Mutating a nanobody against a DUF4280 domain-containing protein

The starting design is a nanobody (VHH) modelled against a DUF4280 domain-containing protein from Francisellaceae. Every structure and binding outcome here comes from prediction rather than experiment.

Target sequence: MSNFVVNNALLKCSFGTTPTPLTILPKGSLVKGQSQLAATINDHIPMVNIKPFGMCNSPSNPAGMGKPIVPTPCPCVPIIPSPWTPPATKTKVNGQPALLKNAICMCVWGGQISINTPGQMIITAK

Starting nanobody: DVQLQASGGGSVQAGGSLRLSCVASQNISSFFPGGWYRQVPGSQRERVALIAMNYPFQAGSVEGRFTISRDNAKNSIYLQMNNLKPEDSAVYYCRAENSREYWGQGTQVTVSS

A model of the two together, with the target as the first chain:
């Protein structure tokens, strides 16, 4: 059991300096939790669902190309090729597994992206 | 544990070429991310070329001269360095990450005028 994730959930990245809100776009039937659109594991598209986490401390961030690794943080330029994992096993939103608070996804520059707050605290799922 | 072995450095005249190789001791997923970094004495390491999945990136100062590539069958990341200049002289380090970071021991590149 883990909290159901909705629009405006607060995300963090292990290399990011600033949390950023999750953005869920309407699709199909409007499935909501506590008046916010419900998220799925497929809501991981950079610059659409997941916007930059401020500055980035990753030594592999390409925005810092040609610059010292330390102490120069660079702008976050996320690339997130895979869905959130693990998926909900019992709950779907518009045919896709629901996103739960315990899920993560990975930025190709080494950042682990996690859910700080799920955007609602009442609904749990599996 | 993964170990990275860097090789291919040496001394060349300006305008010459070298190919650096970085061989991992075992197969780690995608080497996310992989790259080459360089350091001159008294300076911090700087990013030279990076590769994540199939997306290569090079520093502006080496763009068009250096090409990063990978060969997953050989657990290797390469840096082809063409039209070398004296300012390219440095110790070159490879780095790879898969759950934790790994660094090679470095290979010296010396470009004479």

Residues are numbered sequentially along each chain, not by an antibody scheme. The nanobody sits mainly on a proline-rich target loop, S58 to V70, and a neighbouring patch around target V108 and W109. Its framework grips the loop's backbone through hydrogen bonds from Y37, R45 and R47. In CDR1, P33 rests on target S60 and W109; CDR2 spreads across both loop and patch; and in CDR3, R95 lies against target P59 and hydrogen-bonds to target S60. Each trial mutates the working design, the best nanobody so far.

Trial 1. What does F57Y, adding a hydroxyl to a CDR2 ring, do?

Result: It is predicted to be tolerated, with no real gain, and is not kept. Either ring touches target P62 and W109, and the hydroxyl finds no new partner.

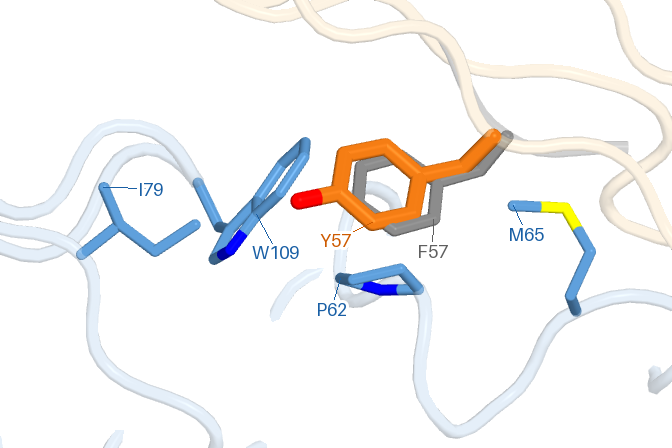
F57Y beside target P62, M65 and W109, with the old side chain gray, the new one orange and target residues blue. Only one of the repeated predictions is pictured each time, with dashes for its possible hydrogen bonds; the text goes by what most predictions agree on, which may be fewer bonds.

Trial 2. How does E97R, a charge reversal in CDR3, fare?

Result: Predicted affinity decreases, so E97 stays. The glutamate only grazes target W109 and G110, and the arginine variant cannot be placed reliably. Such slight contacts do not explain the loss.

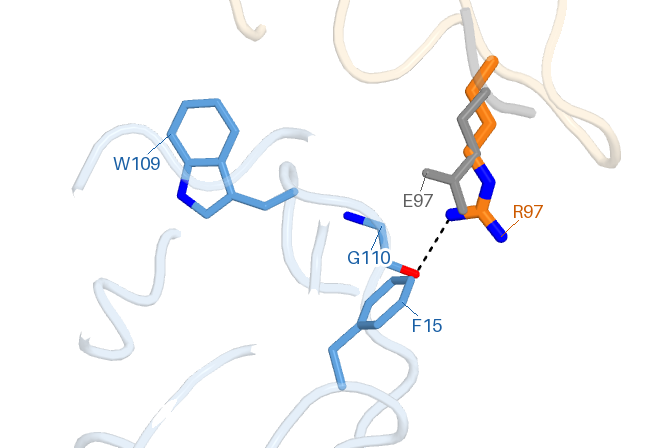
E97R near target F15, W109 and G110.

Trial 3. What happens when P33A removes the proline ring from CDR1?

Result: The variant comes out far behind in the prediction and is dropped. Proline fits against target S60 and W109, whereas alanine yields no dependable binding arrangement. The ring may supply both contact surface and a useful loop shape.

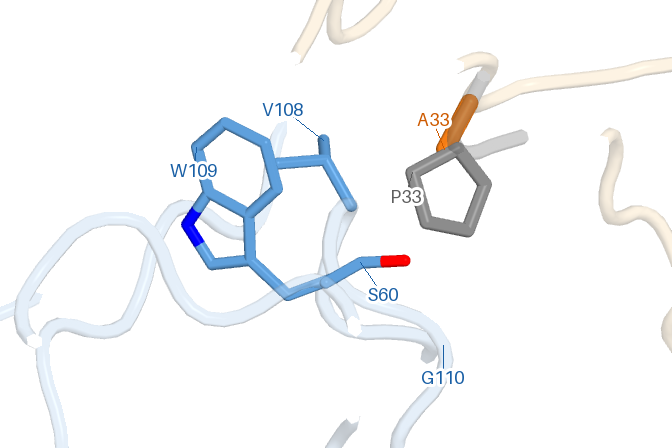
P33A laid onto the working design's pose, with target S60, V108 and W109.

Trial 4. What about L50F+R95I, an aromatic ring in CDR2 and a branched hydrophobe in CDR3?

Result: The pair is predicted to be severely damaging, and neither is kept. Binder L50 nestles among target S60, P62 and M65, while R95 meets target P59 and S60; the variant's placement is uncertain. Phenylalanine may crowd the loop, and isoleucine cannot make arginine's hydrogen bond, but the two effects cannot be separated.

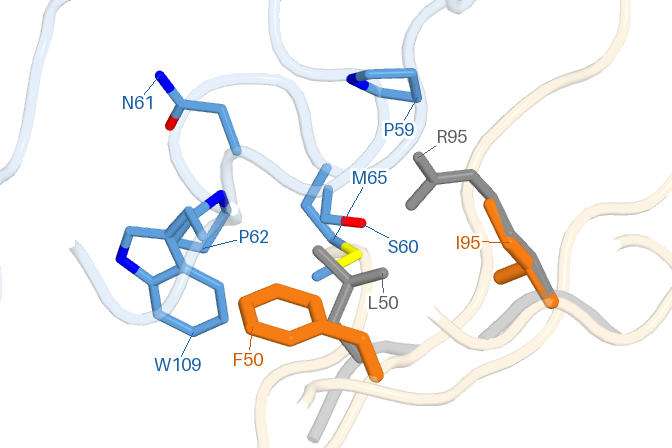
L50F+R95I overlaid on the working design's pose, with target P59, S60, P62 and M65.

Trial 5. Suppose L50R alone puts a charge into CDR2: what follows?

Result: Predicted affinity decreases sharply, and leucine stays. Its fit against target S60, P62 and M65 gives way to an unsettled complex. Burying a charge without a counter-charge is costly, which plausibly matters against this largely nonpolar stretch.

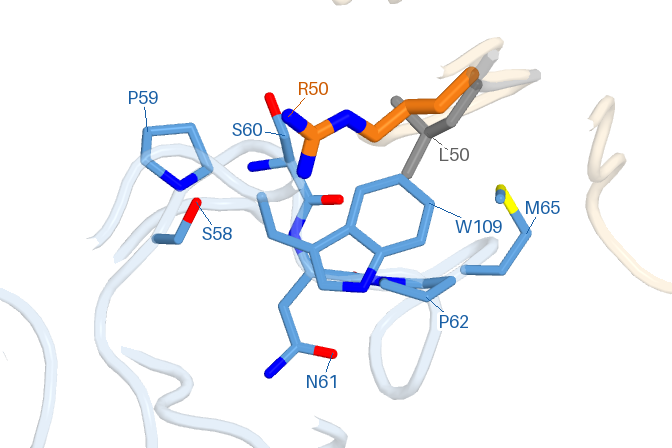
L50R laid onto the working design's pose, among target S60, P62, M65 and W109.

Trial 6. And with a smaller CDR1 side chain alongside it, in F32L+L50R?

Result: This comes out behind the working design in the prediction, though by less than L50R alone, and is set aside. Binder F32 has no consistent target contact to lose, and the leucine that meets the target loop is again gone. Without a trustworthy pose, the milder loss is unexplained.

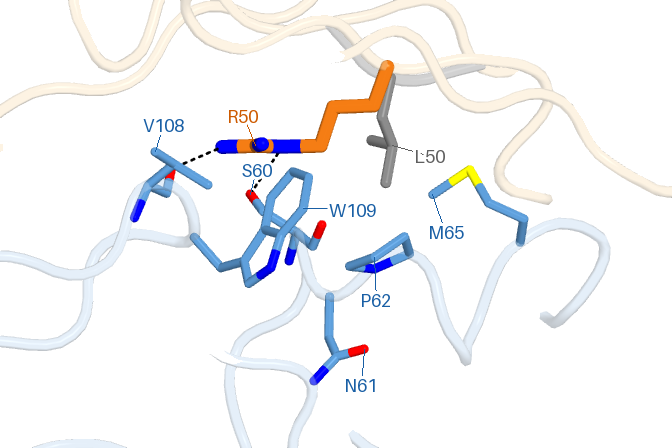
L50R with target S60, P62, M65 and V108.

Trial 7. Where does P33G, leaving this CDR1 position without a side chain, land?

Result: It is predicted to be damaging, and proline stays. No well-defined arrangement replaces the packing on target S60 and W109. Glycine costs less than alanine did, so lost side-chain bulk cannot be the whole explanation.

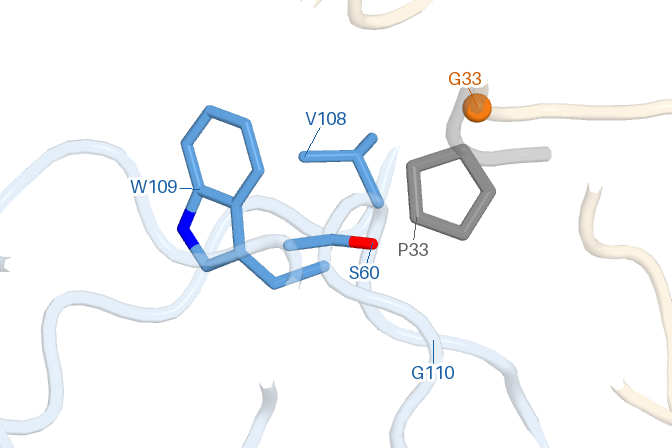
P33G beside target S60, V108, W109 and G110.

Trial 8. What do the two extra methyl groups of A52V do in CDR2?

Result: Predicted affinity increases, and A52V joins the working design. Like alanine, valine touches target V108 and W109, and it probably fills the space against these hydrophobic side chains more fully. Nearby, binder P33 trades its contact with target W109 for one with G110.

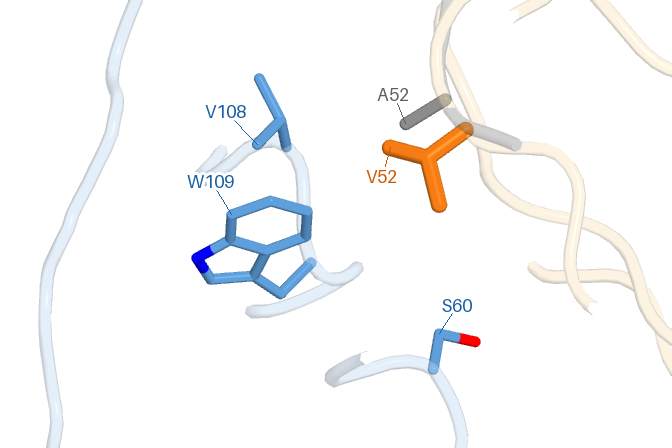
A52V with target S60, V108 and W109.

Trial 9. How does a polar amide in CDR1, P33N, compare?

Result: It comes out ahead in the prediction and is carried forward. Proline lay against target S60 and G110; asparagine keeps the S60 contact and hydrogen-bonds to the backbone of target V108. Binder E97 also gains a hydrogen bond to target S60. The amide offers bonding that alanine and glycine lack, which may repay the loss of the ring, although those two were tried before A52V.

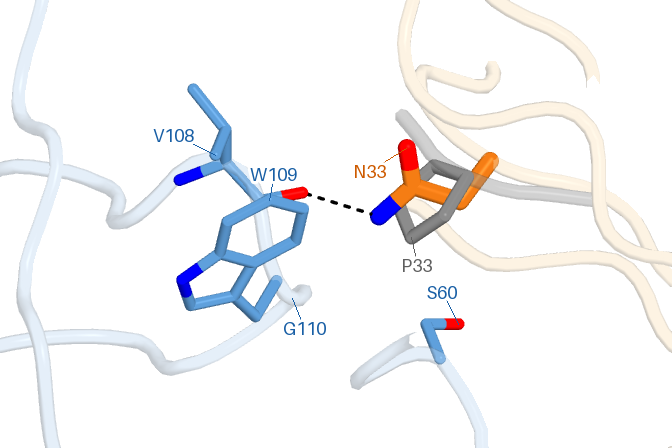
P33N among target S60, V108, W109 and G110.

Trial 10. What comes of F57Y+E97Q, adding the CDR2 hydroxyl and removing a CDR3 charge?

Result: The pair is predicted to be advantageous, and both are kept. Either ring at binder position 57 now lies on target P62 and M65. Q97 gives up glutamate's hydrogen bond to target S60, instead settling against target G110 and bonding to its backbone, while binder F32 reaches target M106. Unlike charged glutamate, glutamine can donate a hydrogen bond. Since F57Y alone was neutral, E97Q is the likelier contributor, though that test used an earlier design.

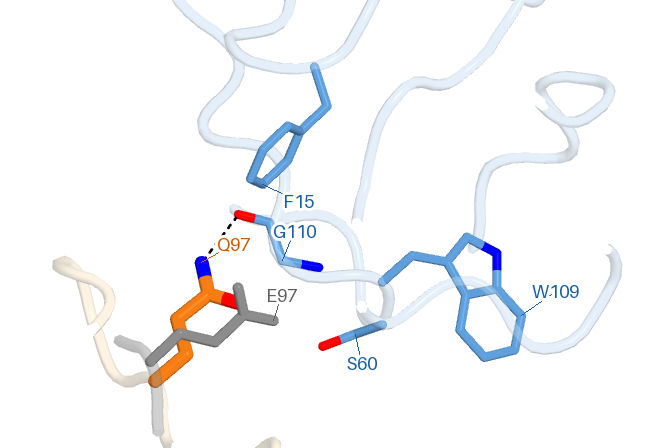
E97Q with target F15, S60, W109 and G110.

Trial 11. What is the effect of Q58F+A59L, two larger hydrophobic residues in CDR2?

Result: Predicted affinity increases, and the working design takes both. Binder position 58 only brushes target M65 before and after, while leucine at 59 packs against it as alanine did. Fuller cover of the methionine may help, but neither mutation is tested alone. The framework contacts shift too: Q44 gains target P68, E46 leaves target K67, and R47 loses its backbone-to-backbone hydrogen bonds with target G66 and K67.

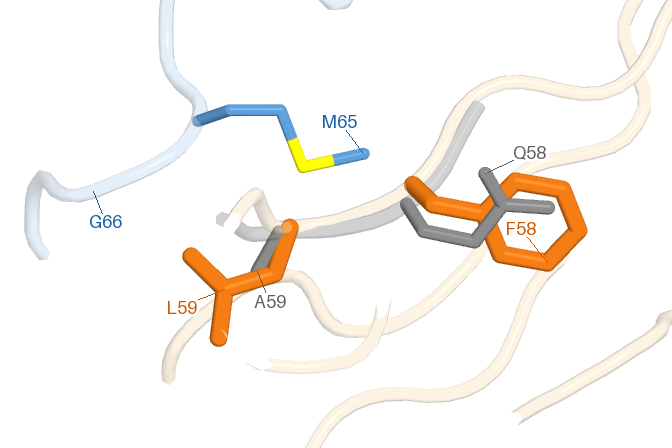
Q58F+A59L beside target M65 and G66.

Trial 12. Does M53L, swapping a flexible CDR2 side chain for a branched one, matter?

Result: The prediction leaves the two about level, so methionine stays. Both touch target V108, suggesting that either hydrophobic shape serves here.

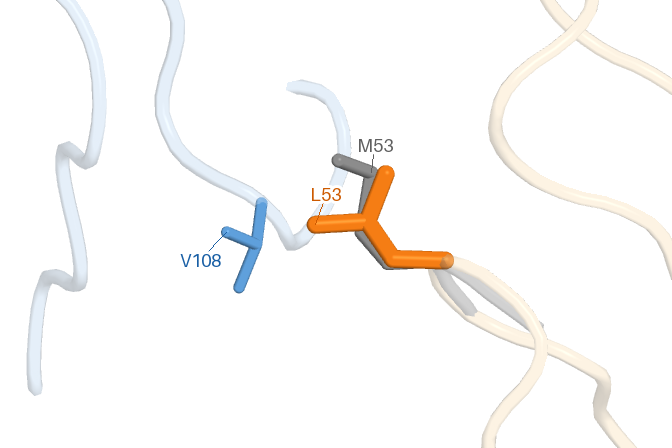
M53L next to target V108.

Trial 13. What of L50V+R95W, a shorter side chain in CDR2 and a broad ring in CDR3?

Result: The variant falls far behind in the prediction and is discarded. It has no reliable placement to compare with the old contacts at target P59, S60, P62 and M65. Valine may fall short of the loop, and tryptophan may fit poorly where flexible arginine lay; either or both could be responsible.

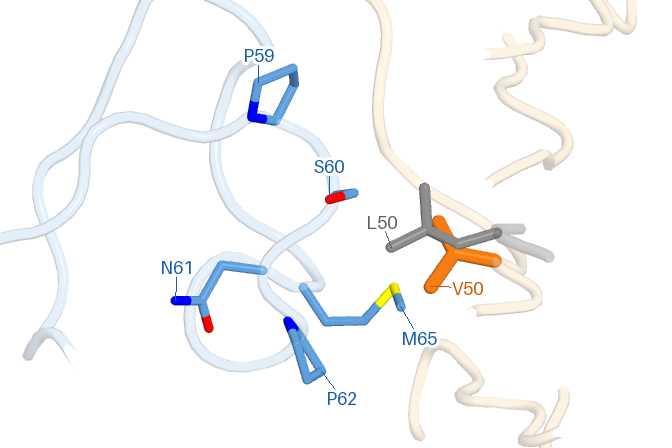
L50V with target P59, S60, P62 and M65.

Trial 14. How does L50N, similar in shape but polar, do in CDR2?

Result: It is predicted to be highly damaging, and leucine remains. With the packing on target S60, P62 and M65 no longer supplied by leucine, the pose becomes uncertain. Every replacement tried here is consistent with a site needing both leucine's size and its nonpolar character, though only arginine and asparagine were tried alone.

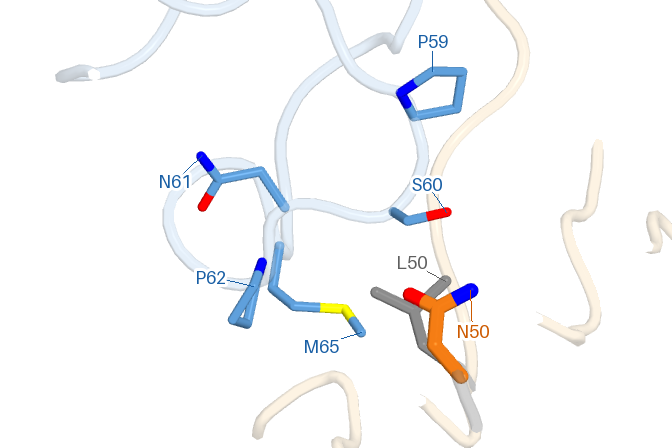
L50N among target P59, S60, P62 and M65.

Trial 15. What happens when G34P restricts the CDR1 backbone?

Result: The mutation comes out ahead in the prediction and is adopted. Neither glycine nor proline makes a lasting target contact, but binder N33 gains a hydrogen bond to target S60 as binder R95 loses its own. The effect is probably indirect, with proline holding the loop in a shape that suits its neighbour.

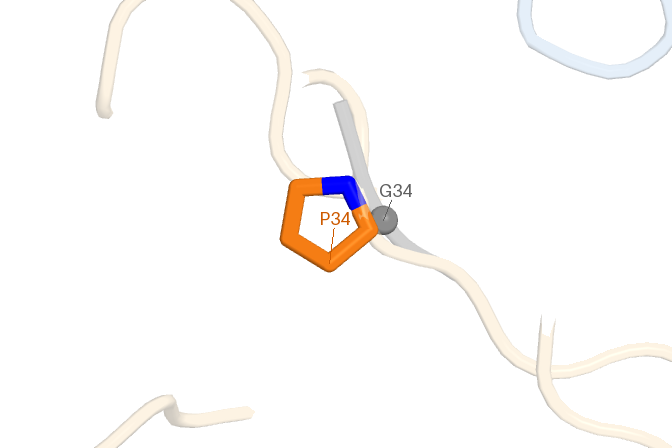
G34P, with no target residue close enough to be drawn.

Trial 16. And N33S, a shorter polar side chain in CDR1?

Result: Predicted affinity decreases, so asparagine stays. Serine preserves the hydrogen bond to the backbone of target V108 but loses both packing and hydrogen bonding with target S60. It seems too short to bridge the two parts of the site.

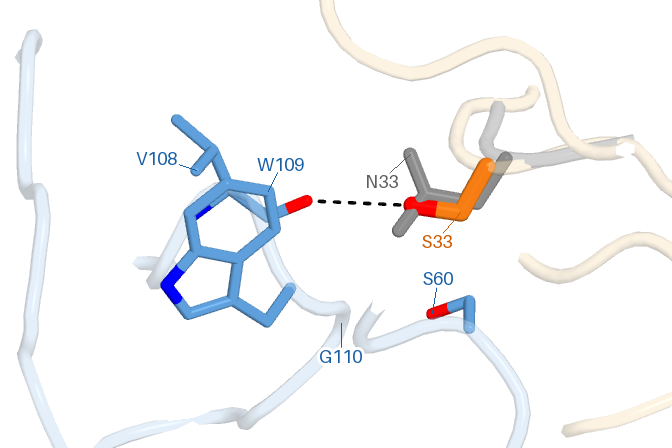
N33S with target S60, V108, W109 and G110.

Trial 17. How does F32L+V52P, trimming CDR1 and placing a proline in CDR2, turn out?

Result: The pair is predicted to be strongly damaging and is not kept. Leucine at binder position 32 still touches target M106, while proline at 52 holds target W109 but loses V108. That loss, with proline's backbone constraints, makes V52P the likelier cause, although it is not tested alone.

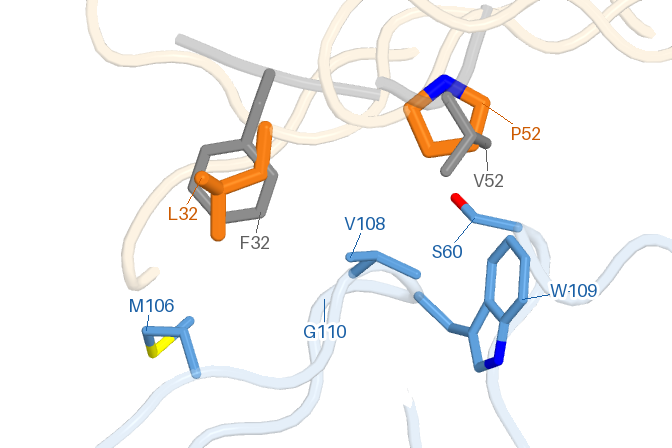
F32L+V52P near target M106, V108 and W109.

The best design overall is the one from trial 15, carrying P33N+G34P+A52V+F57Y+Q58F+A59L+E97Q. It comes out far ahead of the start in the prediction, with a confidently modelled interface.

Final nanobody: DVQLQASGGGSVQAGGSLRLSCVASQNISSFFNPGWYRQVPGSQRERVALIVMNYPYFLGSVEGRFTISRDNAKNSIYLQMNNLKPEDSAVYYCRAQNSREYWGQGTQVTVSS

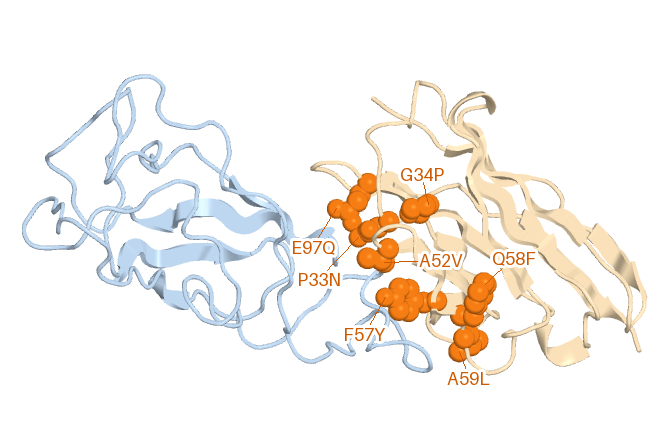
The whole final complex, target pale blue and binder pale orange, with side chains that differ from the start as orange spheres.

What, then, does this target want from a binder? Along its proline-rich loop, the predictions favor hydrogen bonds to the backbone, surrounded by nonpolar packing. Binder Y37, R45 and R47 supply those bonds, though none was varied. Leucine is favored at binder position 50, against target S60, P62 and M65. Around it sit either phenylalanine or tyrosine at 57 on target P62, leucine at 59 (introduced with F58) on target M65, and arginine at 95 on target P59.

On the target patch from M106 to G110, the predictions favor valine at binder position 52 and accept methionine or leucine at 53, while F32 covers target M106. They also favor neutral amides that reach the backbone: asparagine at 33, bridging target S60 and V108 with proline at 34 beside it, and probably glutamine at 97, on target G110.

They argue against polar or charged residues at binder position 50, very small ones at 33 and arginine at 97. On evidence from paired mutations only, they also discourage resizing L50, putting a hydrophobe at 95 and placing proline at 52.